The target, a PsbP C-terminal domain-containing protein from Sphingobacterium: MKKTLLLLTLLVFLSTTNGQEQYLNKDFGFEAVIPKEWSVYKETPAPTSNYMIIAWGMPKLYSEMEKEEIENSVSITCIKSPNIKDAEDLAEKDYKRVSGFAQKIHRQKADSSEILAYYTSSIIKMKYYVTKQYFIHRNGIGYIINFTATPGTFTTNQPKFEEFFKTVKIE

The starting design, a 79-residue minibinder: SDEKEFAKSPAFINLLKYLRAVYDQAAWKAKFLKEEGDTEEDFAMVEKSEKKIKILEKLFDFILKRFPESEEIKKILSN

Co-folded model of the target and the binder:
């Protein structure tokens, strides 16, 4: 099924110029299927030969808990660095970078030794966020795949993020 | 009067919003880790979070009773 889906996805990409459902990044060795209703964040840093980030906003939804419309986000960060040895090292270095405003909540038991999953939290501008994170290291490239939401929106949108994560193929 | 003006100040309102975020964090962590936690560290975090919830609930109750006419404070601190 996944190999058949990959083949069909590649054929669709070849038959459509700028299709929003398929994203292929040859420089960083991954592909994913992006839901059409997600919007691309345009303020992310420009990629370099060894670093990129791409991020999307999920459709806004009103939250009774936060009493406002909330936009959850999804991002993929790719890092080529000889100083990152595996997924555990990638996760440790990423946490060091953000530990001033974020804290680990829980490490999820993994079905695979190549994929680490964490829940982390932060308070930014007086609002609490939870981030579900996947860390993968393969072929010298670190991948950080994040879903960030508020308590009032997390349960609604997490399944959509998990379906997206299933479409992510790393070479 | 001075106290009532303080209660409307942006600084105080932002402090209450921050305290509400700290409460929401503790509540989410406790609920999540009660359901998904499986280590002694997870259980210790539940206990720490529940203590924080208890302290903040007492503080919010005090503030709500002190400023019962403030719809803005009620919106921030009430569920």
């Amino acid at each position: 099924m996944k190999k058949t889906l990959l083949l069909l996805t590649l054929l669709v990409f070849l038959s459509t110029t700028n299709g929003q459902e398929q994203y292929l990044n040859k420089d960083f060795g991954f592909e994913a299927v992006i839901p059409k209703e997600w919007s691309v964040y345009k303020e992310t840093p420009a990629p370099t030969s060894n670093y990129m980030i791409i991020a999307w906003g999920m459709p806004k939804l009103y939250s009774e808990m936060e009493k406002e419309e909330i936009e959850n986000s999804v991002s993929i960060t790719c890092i080529k660095s000889p100083n990152i040895k595996d997924a555990e090292d990638l996760a440790e270095k990423d946490y060091k970078r953000v530990s001033g405003f974020a804290q680990k909540i829980h490490r999820q038991k993994a079905d695979s030794s190549e994929i680490l999953a964490y829940y982390t939290s932060s308070i930014i501008k007086m609002k609490y966020y939870v981030t579900k994170q996947y860390f993968i290291h393969r072929n010298g490239i670190g991948y950080i795949i994040n879903f960030t939401a508020t308590p009032g929106t997390f349960t609604t949108n997490q399944p959509k993020f998990e379906e997206f994560f299933k479409t992510v193929k790393i070479e | 009067s001075d106290e009532k003006e303080f209660a409307k100040s942006p600084a105080f309102i932002n402090l209450l919003k921050y305290l509400r975020a700290v409460y929401d964090q503790a509540a989410w962590k406790a609920k999540f880790l009660k359901e998904e936690g499986d280590t002694e560290e997870d259980f210790a975090m539940v206990e720490k979070s529940e203590k924080k919830i208890k302290i903040l609930e007492k503080l919010f109750d005090f503030i709500l009773k002190r400023f019962p006419e403030s719809e803005e404070i009620k919106k921030i601190l009430s569920n």

The site lay mostly on the target's β-strands, where I105, Y119, I123, Y128 and V130 offered nonpolar surface beside polar Q103, H106 and S121, with M126 and P151 in nearby loops. The binder laid its second helix across this surface, while its fourth reached target K67. All structures and effects here come from computational prediction, and real binding may differ. Mutations always refer to the binder, and each variant was built on and compared with the best so far, the working design.

The first variant was Q25->K/W28->Y. Q25 had hydrogen-bonded to target S121 and touched Y128, while W28 lay against target I105, Y128, V130, P151 and F154. Predicted affinity fell sharply, and no reliable complex emerged. A smaller ring may have covered this nonpolar patch poorly, or the new charge may have been unwelcome beside it.

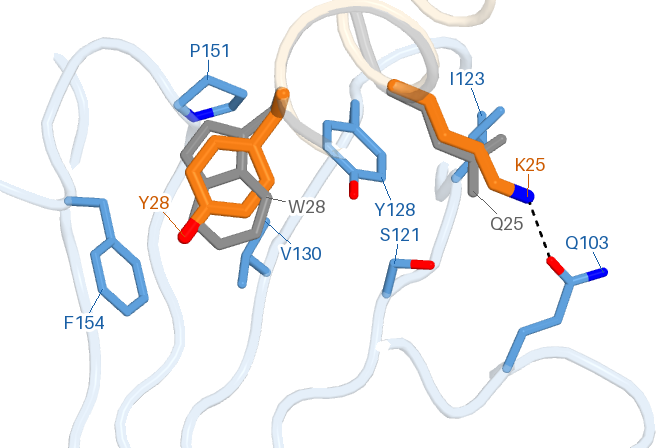
Q25->K/W28->Y near target S121, Y128 and V130, with old side chains gray, new ones orange and target residues blue. Dashes in these pictures mark polar contacts in a single prediction; only those that persist from model to model count as bonds in the text.

In F12->Y/D24->N/E71->K, only D24 had a steady partner, target Y128. Predicted binding was essentially unchanged, so the starting design stayed. N24 leaned on target M65 instead, while A21 lost target I123 and W28 lost Y128, a rearrangement with no apparent net benefit.

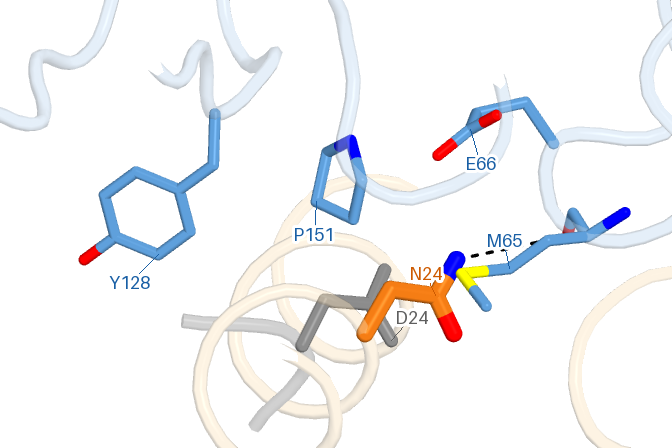
D24->N beside target M65 and Y128.

Next came K17->Y/L33->F/E36->Q. K17 had rested on target M126 and L33 on I105 and H106, which E36 only grazed. The variant underperformed in silico. Its placement was uncertain, so crowding by the two new rings remained only a guess.

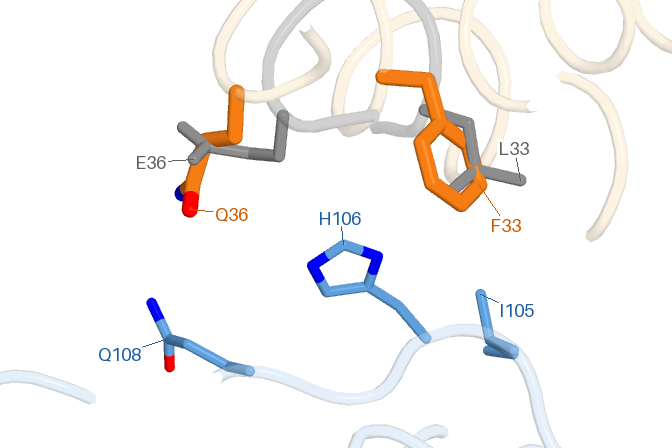
L33->F/E36->Q near target I105 and H106.

F32->H/S49->N/K52->I changed a ring lying against target I105, H106 and Y119, plus two third-helix residues without steady contacts. Predicted affinity rose, making this the working design. H32 gave up I105 but stayed against Y119 and H106, now hydrogen-bonding to the latter, and W28 gained target Y119. Histidine plausibly suited this partly polar spot by combining a flat ring with hydrogen-bonding nitrogens, although the other mutations may have contributed.

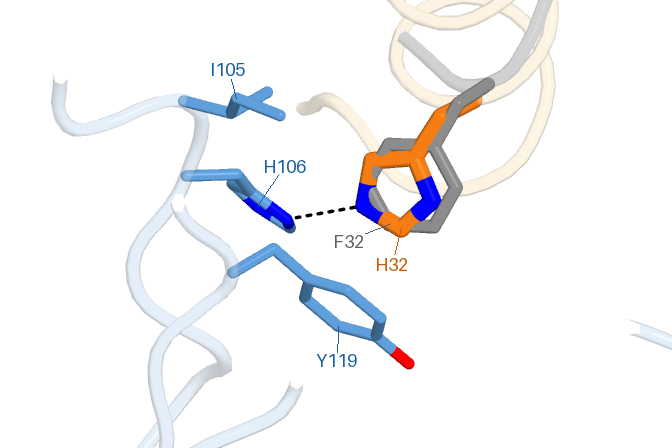
F32->H with target I105, H106 and Y119.

Before A21->R/L33->Y/S78->A, A21 sat against target I123 and K127, L33 touched I105 and H106, and S78 made a backbone hydrogen bond with target K67. Predicted binding was greatly reduced, with no dependable docking. Arginine may have been too large for alanine's place and repelled by K127, and position 33 had again received a bulky ring.

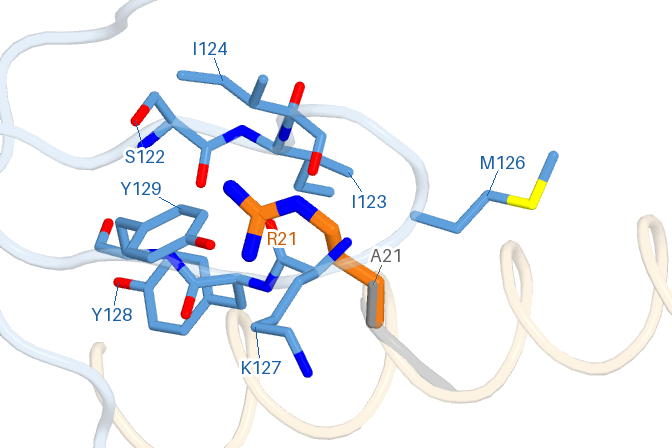
A21->R near target I123 and K127, overlaid on the working design's pose.

K29->Y/D38->Y/D42->E involved three polar residues. K29 had hydrogen-bonded to target Q103 and touched I105, D38 formed a salt bridge with target K109, and D42 brushed H106. The mutations were predicted to destabilize the complex severely, and the binder found no clear position. Tyrosine could not preserve the salt bridge and probably replaced lysine's flexible reach poorly.

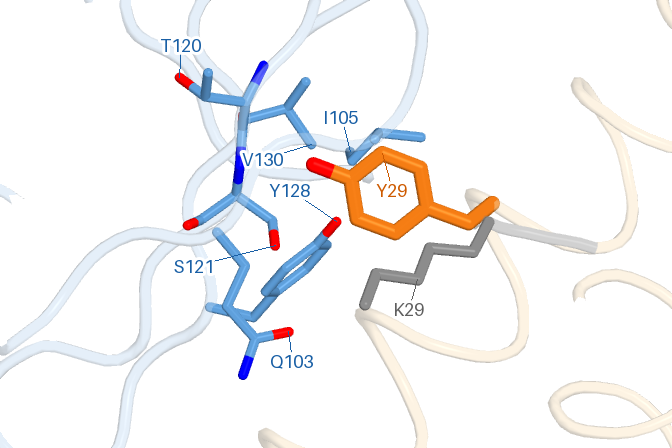
K29->Y near target Q103 and I105, overlaid on the working design's pose.

In V22->L/D24->N, the valine had scarcely reached target I123, and the aspartate lay on Y128. This pair outperformed the working design in silico and replaced it. L22 settled against I123 and N24 touched both target M65 and Y128, though Q25 lost its bond to S121. Leucine's extra length probably closed a nonpolar gap, but neither mutation was tested alone.

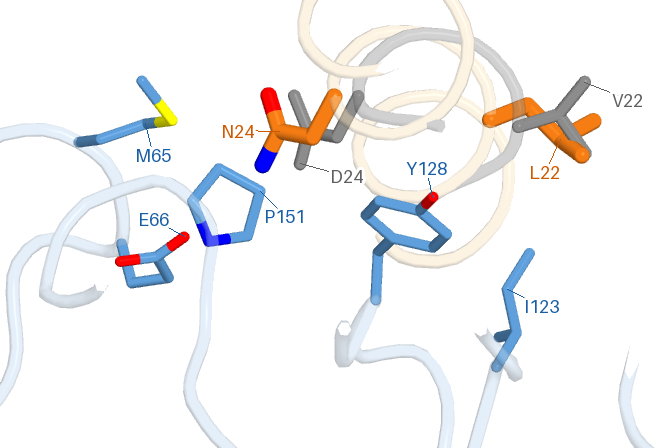
V22->L/D24->N with target I123, M65 and Y128.

N14->E/L22->Y/D42->N altered the contacts of N14 with target M126, L22 with I123 and, marginally, D42 with H106. Predicted affinity decreased steeply, leaving no trustworthy arrangement to inspect. A charge beside methionine or an oversized ring beside isoleucine could have been responsible.

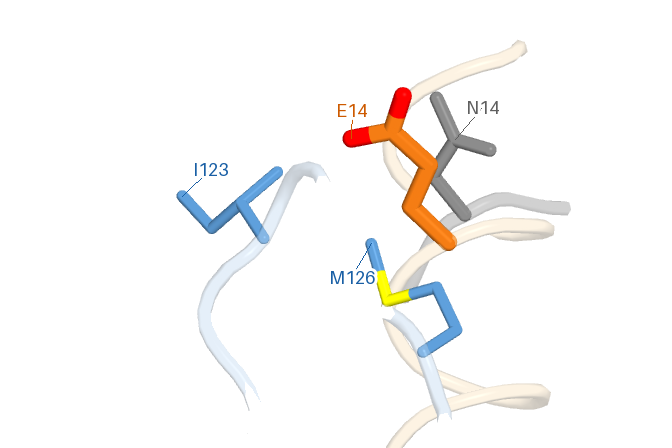
N14->E near target I123 and M126.

L22->M/K75->W replaced the leucine on target I123 and the lysine lying along target K67. Predicted binding was much reduced. W75 kept K67 and added a backbone hydrogen bond, but M22 moved to target Y128. N14 and K17 lost target M126, A21 traded I123 for Y128, and N24 bonded to the target's M65 backbone. The helix seemed to have slid away from I123 and M126.

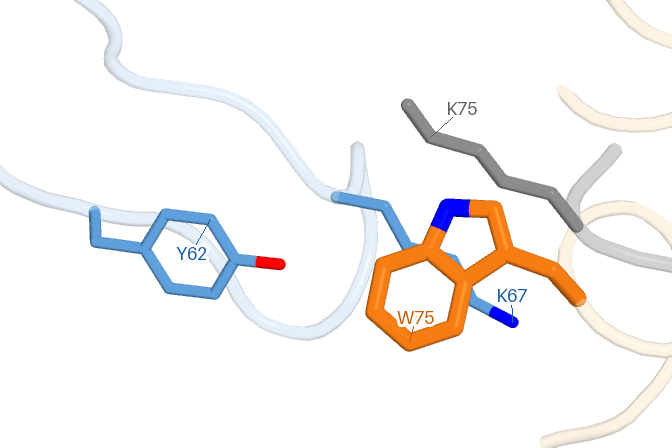
K75->W beside target Y62 and K67.

With N14->H/Q25->M/K29->L, the residues replaced had touched target M126, Y128, and Q103 plus I105, respectively. The variant underperformed badly in silico. M25 spread over target S121, Y128, V130 and P151, while L29 kept I105 but could not hydrogen-bond to Q103. H14 hardly reached M126, and K17 and A21 lost their partners. New packing at 25 apparently did not repay these losses.

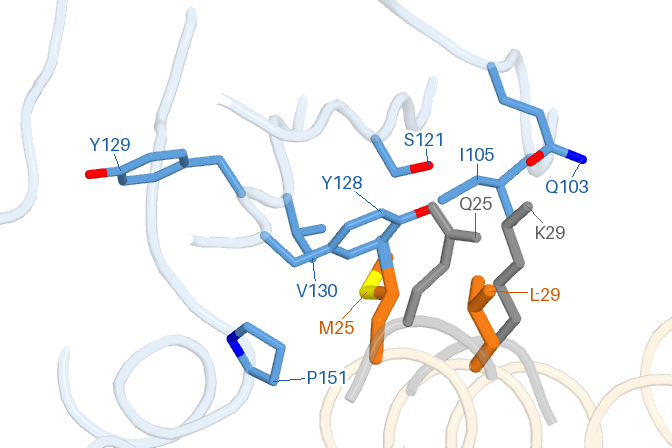
Q25->M/K29->L among target Q103, I105, S121 and Y128.

L33->I/K75->R/S78->K changed the leucine on target I105 and H106 and both residues meeting target K67. Predicted affinity fell a long way. I33 and R75 kept their partners, but K78 had none, and H32 lost both its packing and its hydrogen bond with H106, which bonded to binder D42 instead. Isoleucine's branching near the backbone may have disturbed neighboring H32, and extra positive charge near K67 may also have hurt.

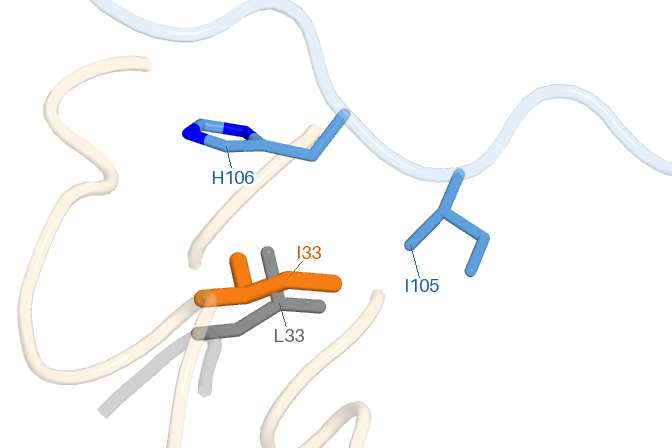
L33->I against target I105 and H106.

None of the residues replaced in S9->T/F12->Y/M45->E had steady target contacts. Predicted affinity increased, and this became the working design. The new side chains also stayed off the target, although Q25 gained a hydrogen bond to target Q103. Any effect was presumably indirect, since their own contacts offered no explanation.

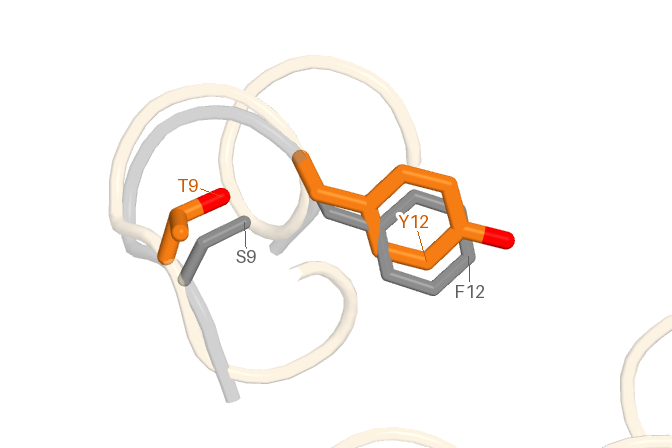
S9->T/F12->Y, with no target residue near enough to show.

Q25->Y/E36->D/G37->S followed. Q25 had bonded to target Q103 and touched Y128, E36 made a backbone hydrogen bond with target H106, and G37 skimmed H106. Predicted binding was strongly reduced. Y25 bonded to target S121 and covered Y128, V130 and P151, D36 bonded to H106, and S37 had no steady partner. As with M25, binder K17 and A21 lost their usual contacts, suggesting that filling this space displaced the helix.

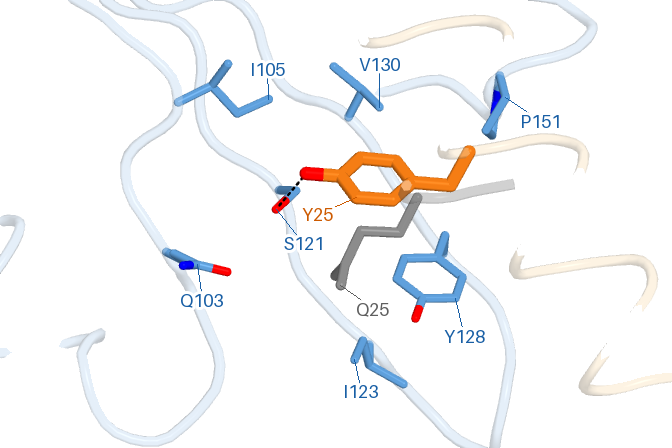
Q25->Y among target Q103, S121, Y128 and V130.

In G37->Y/D42->A/K75->E, the first two residues had only brushed target H106, while K75 lay on target K67 with a backbone hydrogen bond. The set was predicted to destabilize the complex greatly. Y37 touched target H106 and K109 and bonded to the R107 and K109 backbones, A42 lost contact, and E75 touched K67 without a salt bridge. Hydrogen bonds from Q25, E36 and position 75 disappeared, perhaps outweighing the tyrosine's gains.

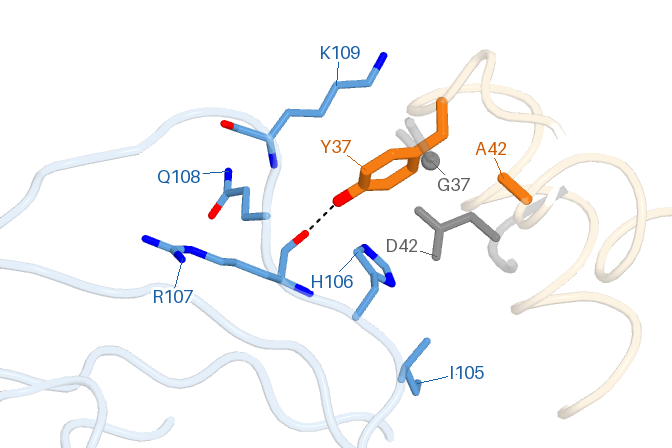
G37->Y/D42->A beside target H106, R107 and K109.

L22->V/A44->K/S78->G replaced the leucine on target I123, an alanine without steady contacts, and the serine bonded to target K67. Predicted affinity decreased markedly. V22 scarcely reached I123 and G78 let go of K67. Q25 regained target S121, but N24 and W28 lost Y128 and E36 its H106 bond. This fitted a preference for leucine at 22 without proving it.

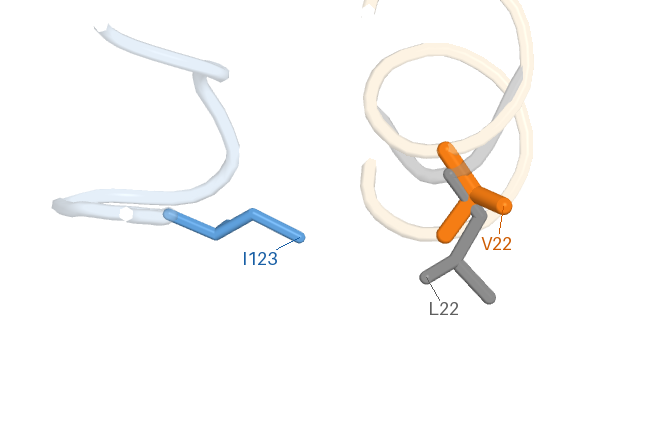
L22->V beside target I123.

Before N14->F/W28->D/G37->L, N14 touched target M126, W28 spanned I105, Y119, Y128, V130 and P151, and G37 grazed H106. The variant underperformed drastically in silico, with no credible bound arrangement. The likeliest cause was a small, charged aspartate on the nonpolar patch that tryptophan had covered.

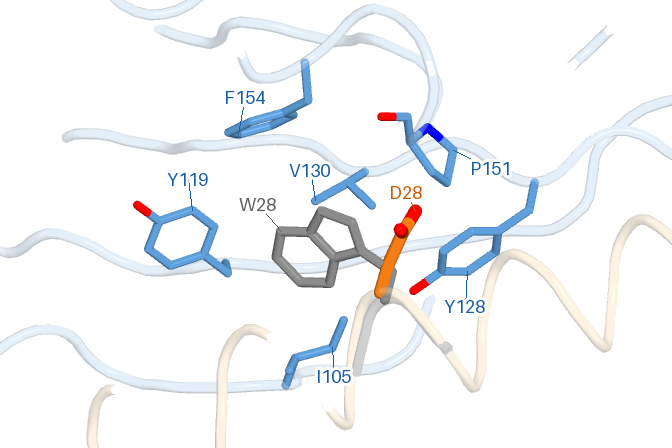
W28->D facing target I105, Y119, Y128 and V130, overlaid on the working design's pose.

The best design overall carried S9->T/F12->Y/V22->L/D24->N/F32->H/M45->E/S49->N/K52->I. It far outperformed the start in silico, with a confidently modelled interface.

Its sequence: SDEKEFAKTPAYINLLKYLRALYNQAAWKAKHLKEEGDTEEDFAEVEKNEKIIKILEKLFDFILKRFPESEEIKKILSN

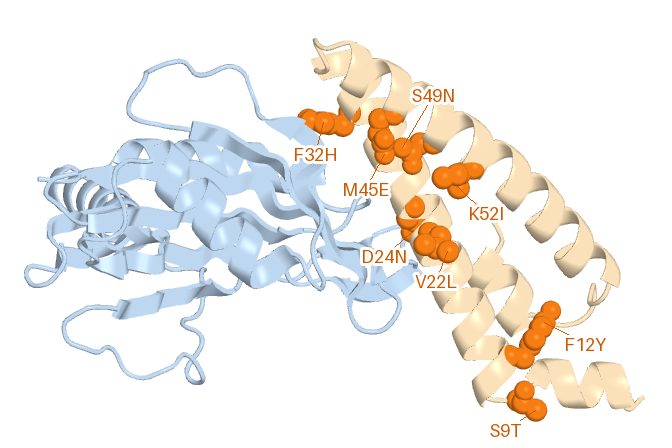
The final complex, with the target pale blue, the binder pale orange and side chains changed from the start as orange spheres.

Because mutations came in groups, the lessons for single positions remained inferences. The predictions favored an interface carried by the binder's second helix, with a large aromatic, W28, over target I105, Y119, Y128, V130 and P151. Target I123 was best met by Y18, a small A21 and a leucine at 22, with N14 and K17 resting on target M126 and N24 on Y128. The polar edge favored hydrogen-bonding side chains: Q25 and K29 for target Q103, and H32 for H106, with L33 packing alongside. K75 and S78 held target K67.

The predictions argued against shrinking W28, enlarging A21, replacing L33 with a ring or isoleucine, and substituting longer or bulkier residues for Q25. Above all, they disfavored added local contacts that came at the cost of the helix's hold on target I123, M126 or H106.